Researcher: The target is large ribosomal subunit protein mL49 from Gigasporaceae: MQKGSRLTTLASPVIKYVQYPYYINRTSNKSLPVYIDLKNGRTRILTILRRIEGDIQALRDDIKKDLFPKDHSTHSKVTINHTNNNVVIKGDYCFVLKKWLMDKGF

The starting binder is this nanobody, numbered sequentially along its chain: QVQLQESGGGLVQPGGSLRLSCAASGSIDDNNVVGWYRQVPGKERELVATIYGSDVTDFADSARGRFTISRGNAKNTVYLQMNNLKPEDTAVYYCWSKDISSYGEETWGQGTQVTVSS

Predicted complex (target, then binder):
């Protein structure tokens, strides 16, 4: 299990430290906490990311930057539900988000 | 670096159909999102559709129900099928791609003109 920060190995000719101001806690079954929620009689799909620690705004911003086209049209697609500190993505991005999290080392 | 080339644009009457193609010069796999933007002169580019992997698709409200987006069998081509075209769909259409493993650059095609006029 990896947290939101890690050290690049010392065998690398260029030492890079990747540390994120957030991390995501996997479930007890070692699964990433990414879920699909269906709204409006299953015509509206939401992707929900849970178990977030640290700077949730930075996480939302990195998701927008890395997963979606640059431009204002993506600003409303990735939001924060401040009641439960979840990140919410409009659409079915469960597989895409899990892949992105794993590539970052979570 | 992947390079993108659009084709399939042209003049069509209202209610007609066109199929745009975006061919990549290199490998585009499940680590890439591919999409289509359009631009009317003097306005900002507007996202029309995206496809992640082979089957996760999304559309702008103006395109939903009329357009579909798909990958070709070889996974180096993406199609935008545009049905029931309206004059408001007249624009330059650009193919776009981004590496979703983070840190990848966006890539843009040079655009193909679609004109819907009677």
């Amino acid at each position: 299990m990896q947290k939101g920060s890690r050290l690049t190995t010392l065998a690398s000719p260029v030492i890079k430290y990747v540390q994120y101001p957030y991390y995501i806690n996997r479930t007890s079954n070692k699964s990433l906490p990414v879920y699909i929620d269906l709204k409006n009689g299953r015509t509206r799909i939401l992707t929900i990311l849970r178990r977030i620690e640290g700077d949730i705004q930075a996480l939302r911003d990195d998701i927008k930057k890395d997963l979606f086209p640059k431009d204002h049209s993506t600003h409303s697609k990735v939001t924060i539900n401040h009641t439960n500190n979840n990140v919410v993505i409009k659409g079915d991005y469960c597989f895409v988000l899990k892949k992105w999290l794993m590539d970052k080392g979570f | 670096q992947v390079q993108l080339q659009e084709s399939g644009g042209g003049l069509v009457q209202p209610g007609g159909s066109l199929r745009l193609s975006c061919a990549a010069s290199g490998s585009i796999d499940d680590n890439n999102v591919v999409g289509w933007y359009r631009q009317v002169p003097g306005k900002e580019r507007e996202l029309v559709a995206t496809i992640y992997g082979s089957d996760v698709t999304d559309f702008a409200d103006s395109a939903r129900g009329r357009f579909t987006i798909s990958r070709g069998n070889a996974k180096n081509t993406v199609y935008l099928q545009m049905n029931n075209l309206k004059p408001e769909d007249t624009a330059v259409y650009y193919c776009w791609s981004k590496d979703i493993s983070s840190y990848g650059e966006e890539t843009w095609g040079q655009g193909t003109q679609v004109t819907v006029s009677s």

All structures here are computed, and the effects on binding are estimates that no experiment has tested.

With the starting design as the reference, can the binder mutation D58N be regarded as beneficial for engaging the target?

Modeller: No, it is predicted to be detrimental. This CDR2 mutation keeps the side chain's size but removes its negative charge. Neither version has a reliable placement on the target, so contacts cannot explain the loss.

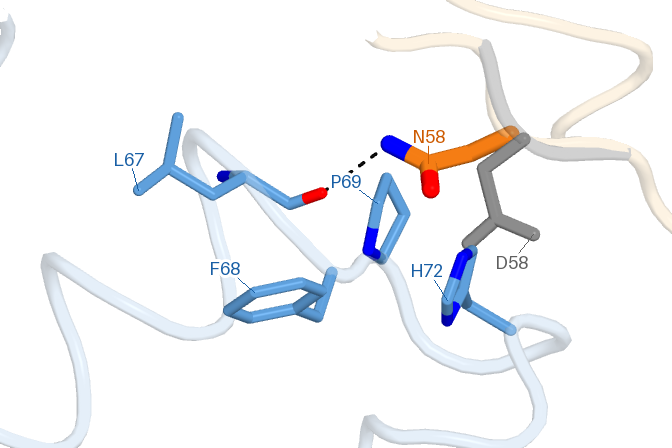
Binder mutation D58N, with the old side chain in gray, the new one in orange and target L67, F68, P69 and H72 in blue. Only one of the repeated predictions is pictured each time, with dashes for its possible hydrogen bonds; the text goes by what most predictions agree on, which may be fewer bonds.

Researcher: Is binding worse or better with K98Y and E106Y together?

Modeller: Worse, by prediction. Two oppositely charged CDR3 residues become bulky aromatics. The binding mode is uncertain before and after, and neither mutation can be blamed individually.

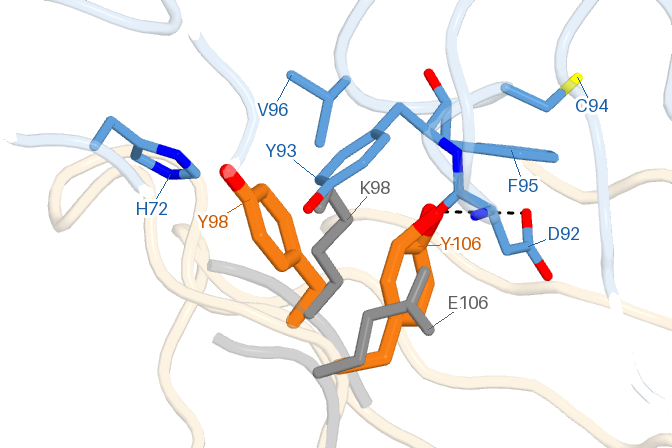
K98Y and E106Y, shown with target H72, Y93, F95 and V96.

Researcher: How would you rate Y52K?

Modeller: Most likely harmful to binding, according to the model. CDR2 trades an aromatic ring for a flexible, positively charged chain. The ring may be useful, but there is no dependable pose at this step to show how.

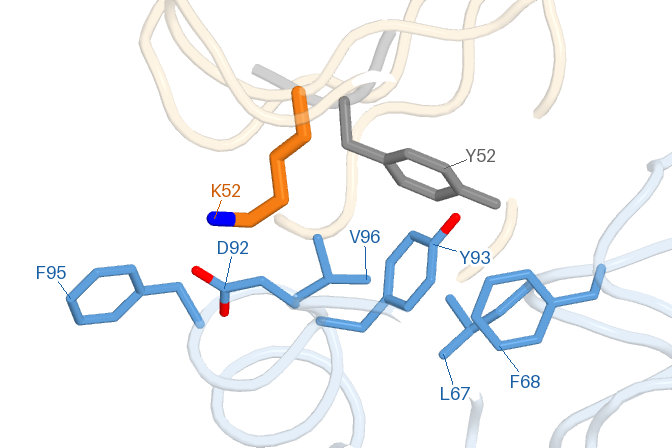
Y52K, shown with target L67, F68, Y93 and V96.

Researcher: Suppose I claim that the N31W and Y52L variant binds better than the reference. Do you agree?

Modeller: I disagree; it is expected to bind worse. CDR1 gains a large indole, while position 52 loses its ring and hydroxyl. The placement stays unresolved, so the cause does too.

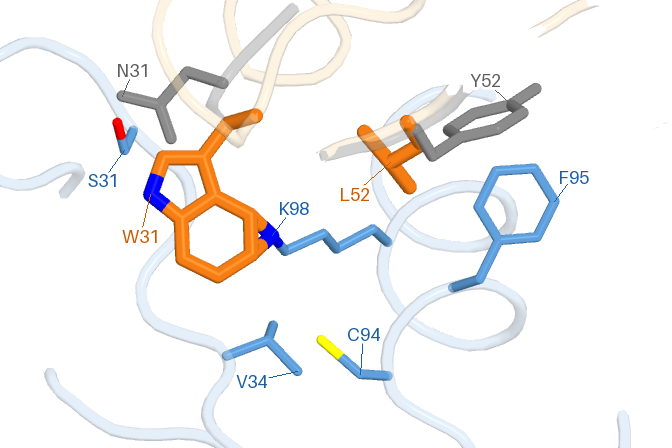
Binder mutations N31W and Y52L, with the target's S31, V34, F95 and K98.

Researcher: Can W96H with E106M be considered beneficial?

Modeller: No, the pair is computed to be detrimental. In CDR3, tryptophan gives way to a smaller, more polar ring, and an acid becomes hydrophobic. There are no trustworthy contacts to interpret, and the starting design remains the reference.

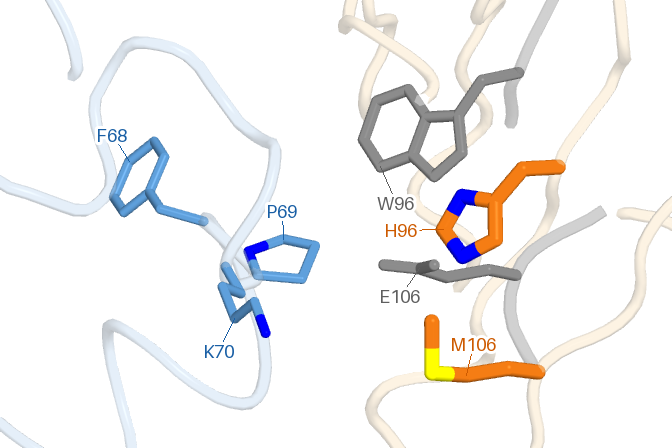
W96H and E106M, with target F68, P69 and K70.

Researcher: Does binding get worse or better with S54G and S102G?

Modeller: Far better in the prediction, and this variant becomes the reference. The binder now takes up a well-defined position. Its G54, in CDR2, only grazes target F95, and its G102, in CDR3, has no consistent partner.

Those contacts hardly account for so large a gain. Glycine needs little room and allows unusual backbone angles, so I infer that one or both loops can now seat neighbouring residues more easily. The credit stays with the pair.

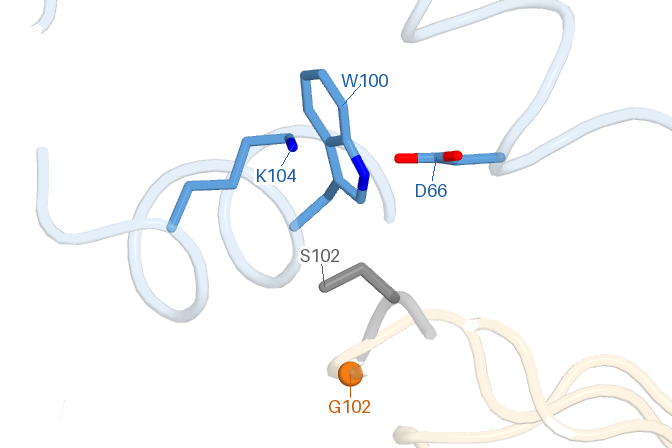
S102G, shown with target D66, W100 and K104.

Researcher: On that new reference, rate Y52I.

Modeller: Very harmful, the model suggests. In the reference, binder Y52 lies against target F68, H72, Y93 and V96, and forms hydrogen bonds with H72 and the backbone of target L67. With isoleucine, the defined pose disappears. A branched hydrocarbon offers neither a flat ring nor a hydroxyl, and this partly aromatic patch probably uses both.

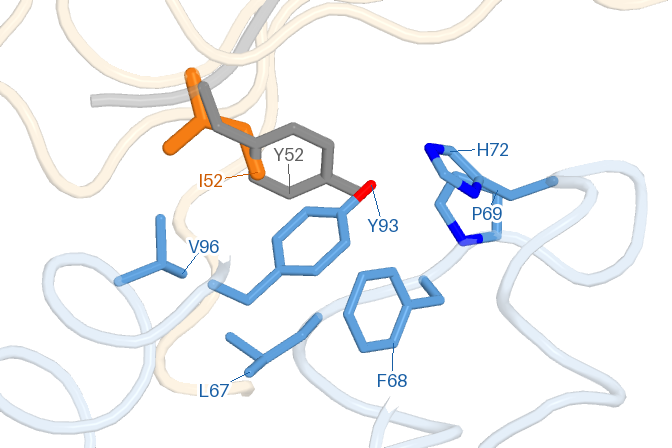
Y52I, shown with target L67, F68, H72, Y93 and V96.

Researcher: Claim: G53L with I100L makes a better binder than the reference. Agree or disagree?

Modeller: Disagree; predicted binding is far worse. Binder G53 in CDR2 lightly brushes F95 and V96 on a target helix, while binder I100 in CDR3 rests on target L67. The variant cannot be placed reliably. Leucine at 53 may crowd the helix, or the shifted branch at 100 may fit poorly, but this step cannot separate the two.

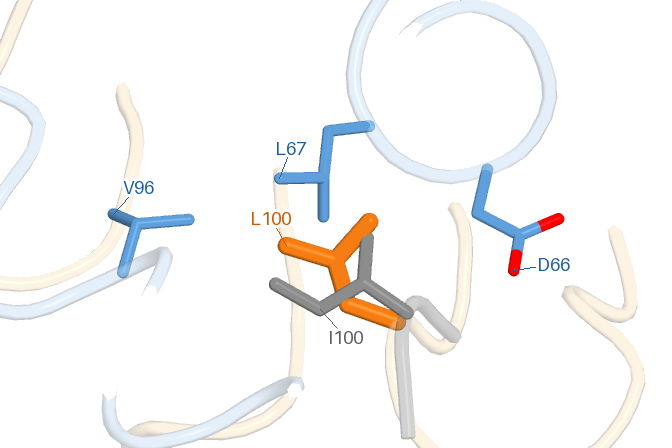
I100L, shown with target D66, L67 and V96.

Researcher: Can K98D with S101I be regarded as helpful?

Modeller: No, it is predicted to be strongly detrimental, and no clear binding mode remains. In the reference CDR3, K98 hydrogen-bonds to the backbone of target K65 and D66, and S101 sits against target D103. Aspartate is short and cannot donate to backbone carbonyls, while isoleucine brings hydrophobic bulk toward an acid. Either could contribute.

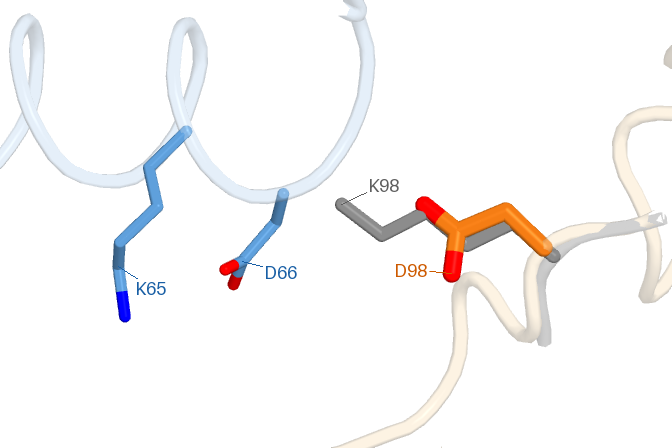
K98D, shown with target K65 and D66.

Researcher: Is binding worse or better with I100Y alone?

Modeller: Far worse, as modelled. Isoleucine makes a hydrophobic contact with target L67, whereas the tyrosine variant has no settled placement. The likely reading is that this spot suits a compact aliphatic group and cannot accommodate a long ring with a polar tip.

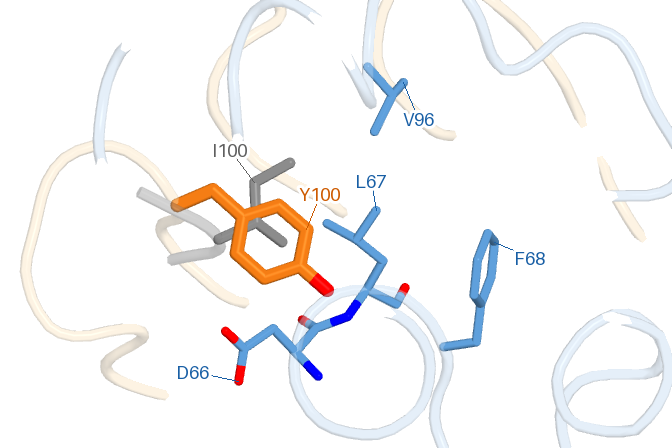
I100Y, shown with target D66, L67, F68 and V96.

Researcher: What is your rating of S101K?

Modeller: Harmful, most likely, going by the prediction. Both serine and lysine lie against target D103, but the added positive charge yields no salt bridge. The contacts do not explain the decline, though a long chain may be awkward here.

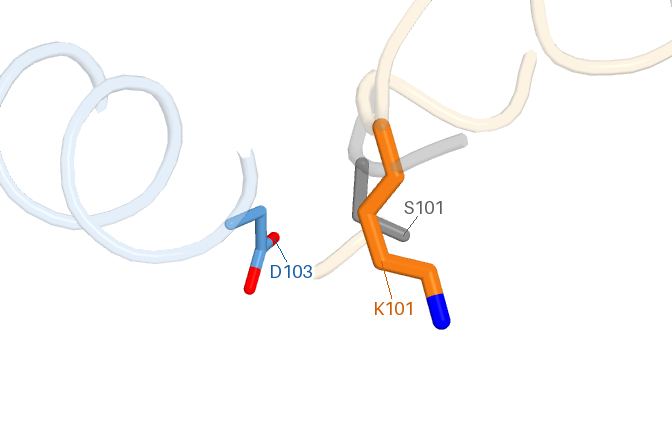
S101K, shown with target D103.

Researcher: Say the D99R variant is a better binder than the reference. Would you agree?

Modeller: I agree; it is predicted to bind far better and becomes the reference. Binder D99 in CDR3 has no lasting contact with the target, whereas R99 forms a salt bridge with target D103. Reversing the charge plausibly removes repulsion and adds attraction.

Elsewhere, binder N31 now rests on target D103, binder V56 meets target V96, and binder D58 hydrogen-bonds to the backbone of target S73. In exchange, N31 loses its hydrogen bond to target K99, and binder Y52 stops packing against target H72 and Y93.

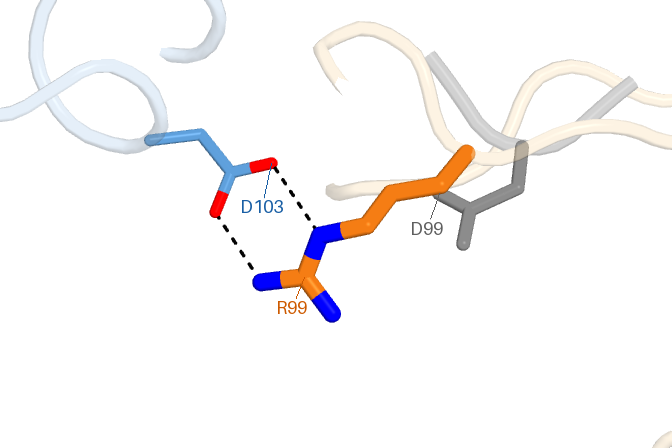
D99R, shown with target D103.

Researcher: With R99 in place, can S101H be regarded as beneficial?

Modeller: No, the computed effect is strongly detrimental. In this reference, binder S101 both touches target D103 and hydrogen-bonds to it. Histidine keeps only the touch.

Binder D30, N31 and V56 also lose their packing against target K99, D103 and V96, respectively. Binder Y52 regains its packing with target H72 and Y93, and the backbone of binder L47 hydrogen-bonds to target D71, but these do not compensate. I infer that a side chain larger than serine disturbs the wider fit.

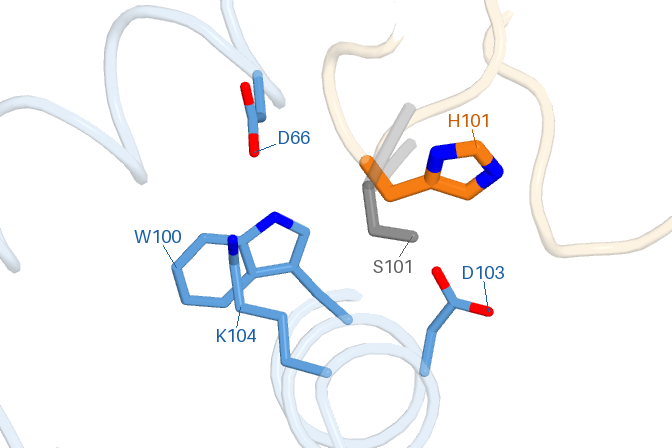
S101H, shown with target D66, W100, D103 and K104.

Researcher: Does D58H make binding worse or better?

Modeller: Far worse, in the model. Binder D58 sits against target H72 and hydrogen-bonds to it, as well as to the side chain and backbone of target S73. With histidine, the pose becomes uncertain. A ring probably cannot reproduce the way a compact carboxylate accepts hydrogen bonds from this loop.

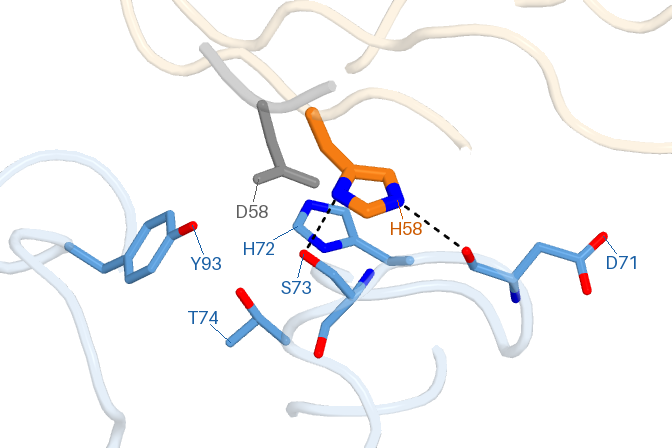
D58H, shown with target D71, H72, S73 and Y93.

Researcher: Rate G54I combined with S101H.

Modeller: Most likely very harmful; that is the prediction, and the variant has no dependable placement. Isoleucine adds bulk where binder G54 skims target F95, and histidine replaces the serine that bonds to target D103. S101H already does badly alone, so this step says little about G54I itself.

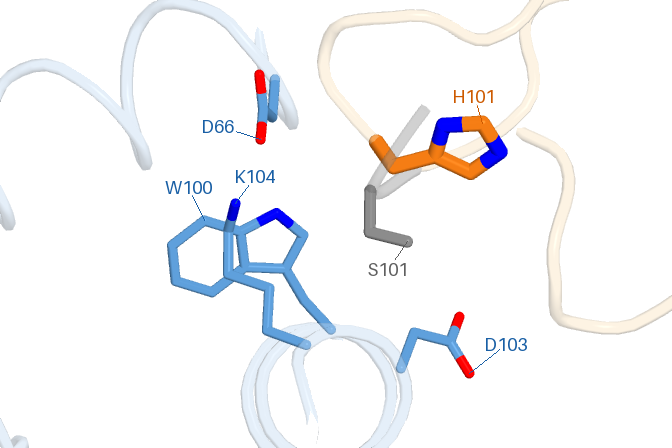
S101H from the paired mutation, with target D66, W100, D103 and K104.

Researcher: Claim: the D58A variant binds better than the reference. Agree or disagree?

Modeller: Disagree; it is expected to bind far worse. Alanine's methyl group cannot hydrogen-bond to target H72 or S73, and the binding mode is no longer clear. Smaller and larger replacements both fare badly, and the similarly sized asparagine is unfavorable in the starting design. That suggests aspartate's charge matters along with its shape.

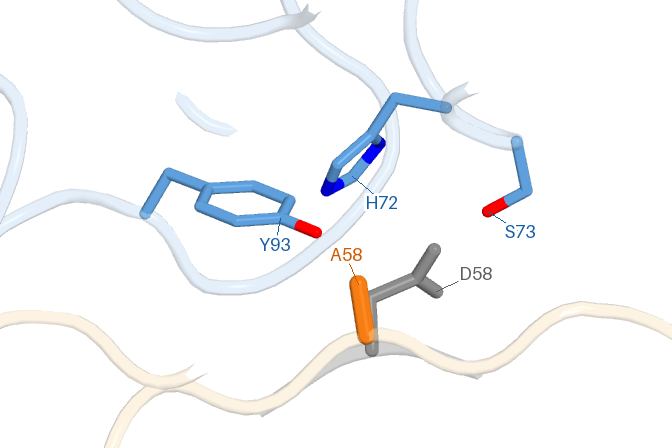
D58A, shown with target H72, S73 and Y93.

Researcher: Can N31S be considered beneficial for engaging the target?

Modeller: Yes, it is predicted to be beneficial, and it is carried forward. In CDR1, N31 simply rests against target D103, whereas S31 hydrogen-bonds to both target K99 and D103. A small hydroxyl can donate and accept, which seems to suit a base and an acid one helical turn apart.

Binder Y52 also recovers its packing against target Y93. The gain comes even though target D103 loses its salt bridge with binder R99 and its hydrogen bond with binder S101.

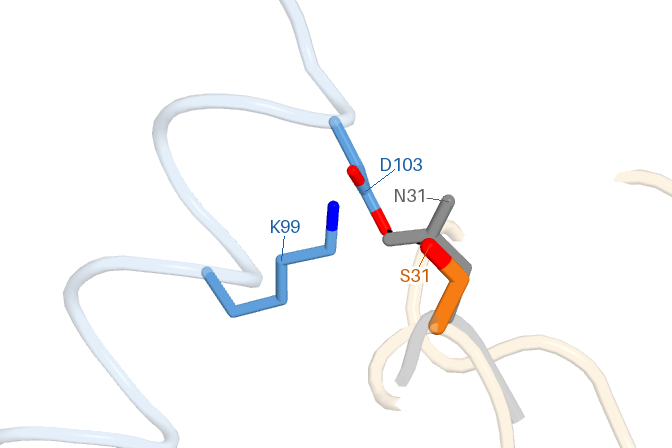
N31S, shown with target K99 and D103.

Researcher: Which design comes out best overall?

Modeller: The one carrying N31S, S54G, D99R and S102G. It has a confidently modelled interface and is predicted to bind far better than the start. Its sequence is: QVQLQESGGGLVQPGGSLRLSCAASGSIDDSNVVGWYRQVPGKERELVATIYGGDVTDFADSARGRFTISRGNAKNTVYLQMNNLKPEDTAVYYCWSKRISGYGEETWGQGTQVTVSS

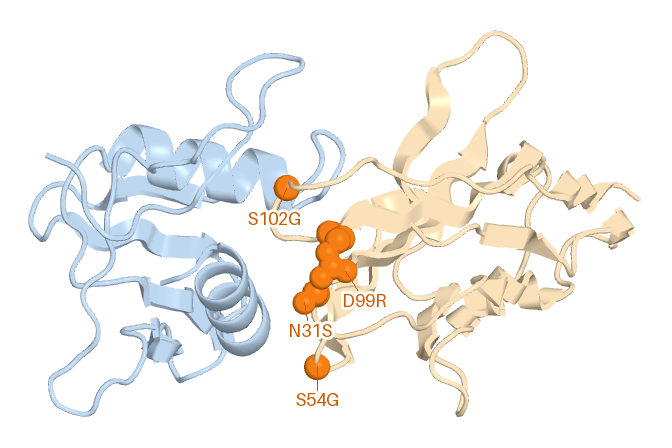
The whole final complex, with the target in pale blue, the binder in pale orange and side chains that differ from the start as orange spheres.

Researcher: What does this target want from a binder?

Modeller: In CDR2, the predictions favor tyrosine at 52, with its ring against target F68, Y93 and V96 and hydrogen bonds to target H72 and the L67 backbone. They also favor aspartate at 58 for target H72 and S73.

In CDR3, they favor isoleucine at 100, against target L67, K99 and W100, and a small serine at 101, whose backbone bonds to target K104 in the final design. Binder K98 reaches the backbone of target K65 and D66, although no step isolates its contribution. Around target D103, they prefer serine at binder position 31 and arginine over aspartate at 99, even though the arginine's salt bridge does not persist. The glycines at 54 and 102 are favored as a pair.

Other contacts complete the modelled interface without being probed individually. These include binder L47 and W96 on target P69, binder T50 on target H72, binder V56 on target Y93 and V96, binder D30 on target F95 and K99, and binder Y103 on target Y20.

The predictions argue against giving up the tyrosine at 52, removing the carboxylate at 58, or adding bulk at 100 or 101. Nor is a positive charge near target D103 enough in itself: arginine at binder position 99 improves predicted binding, while lysine at 101 weakens it.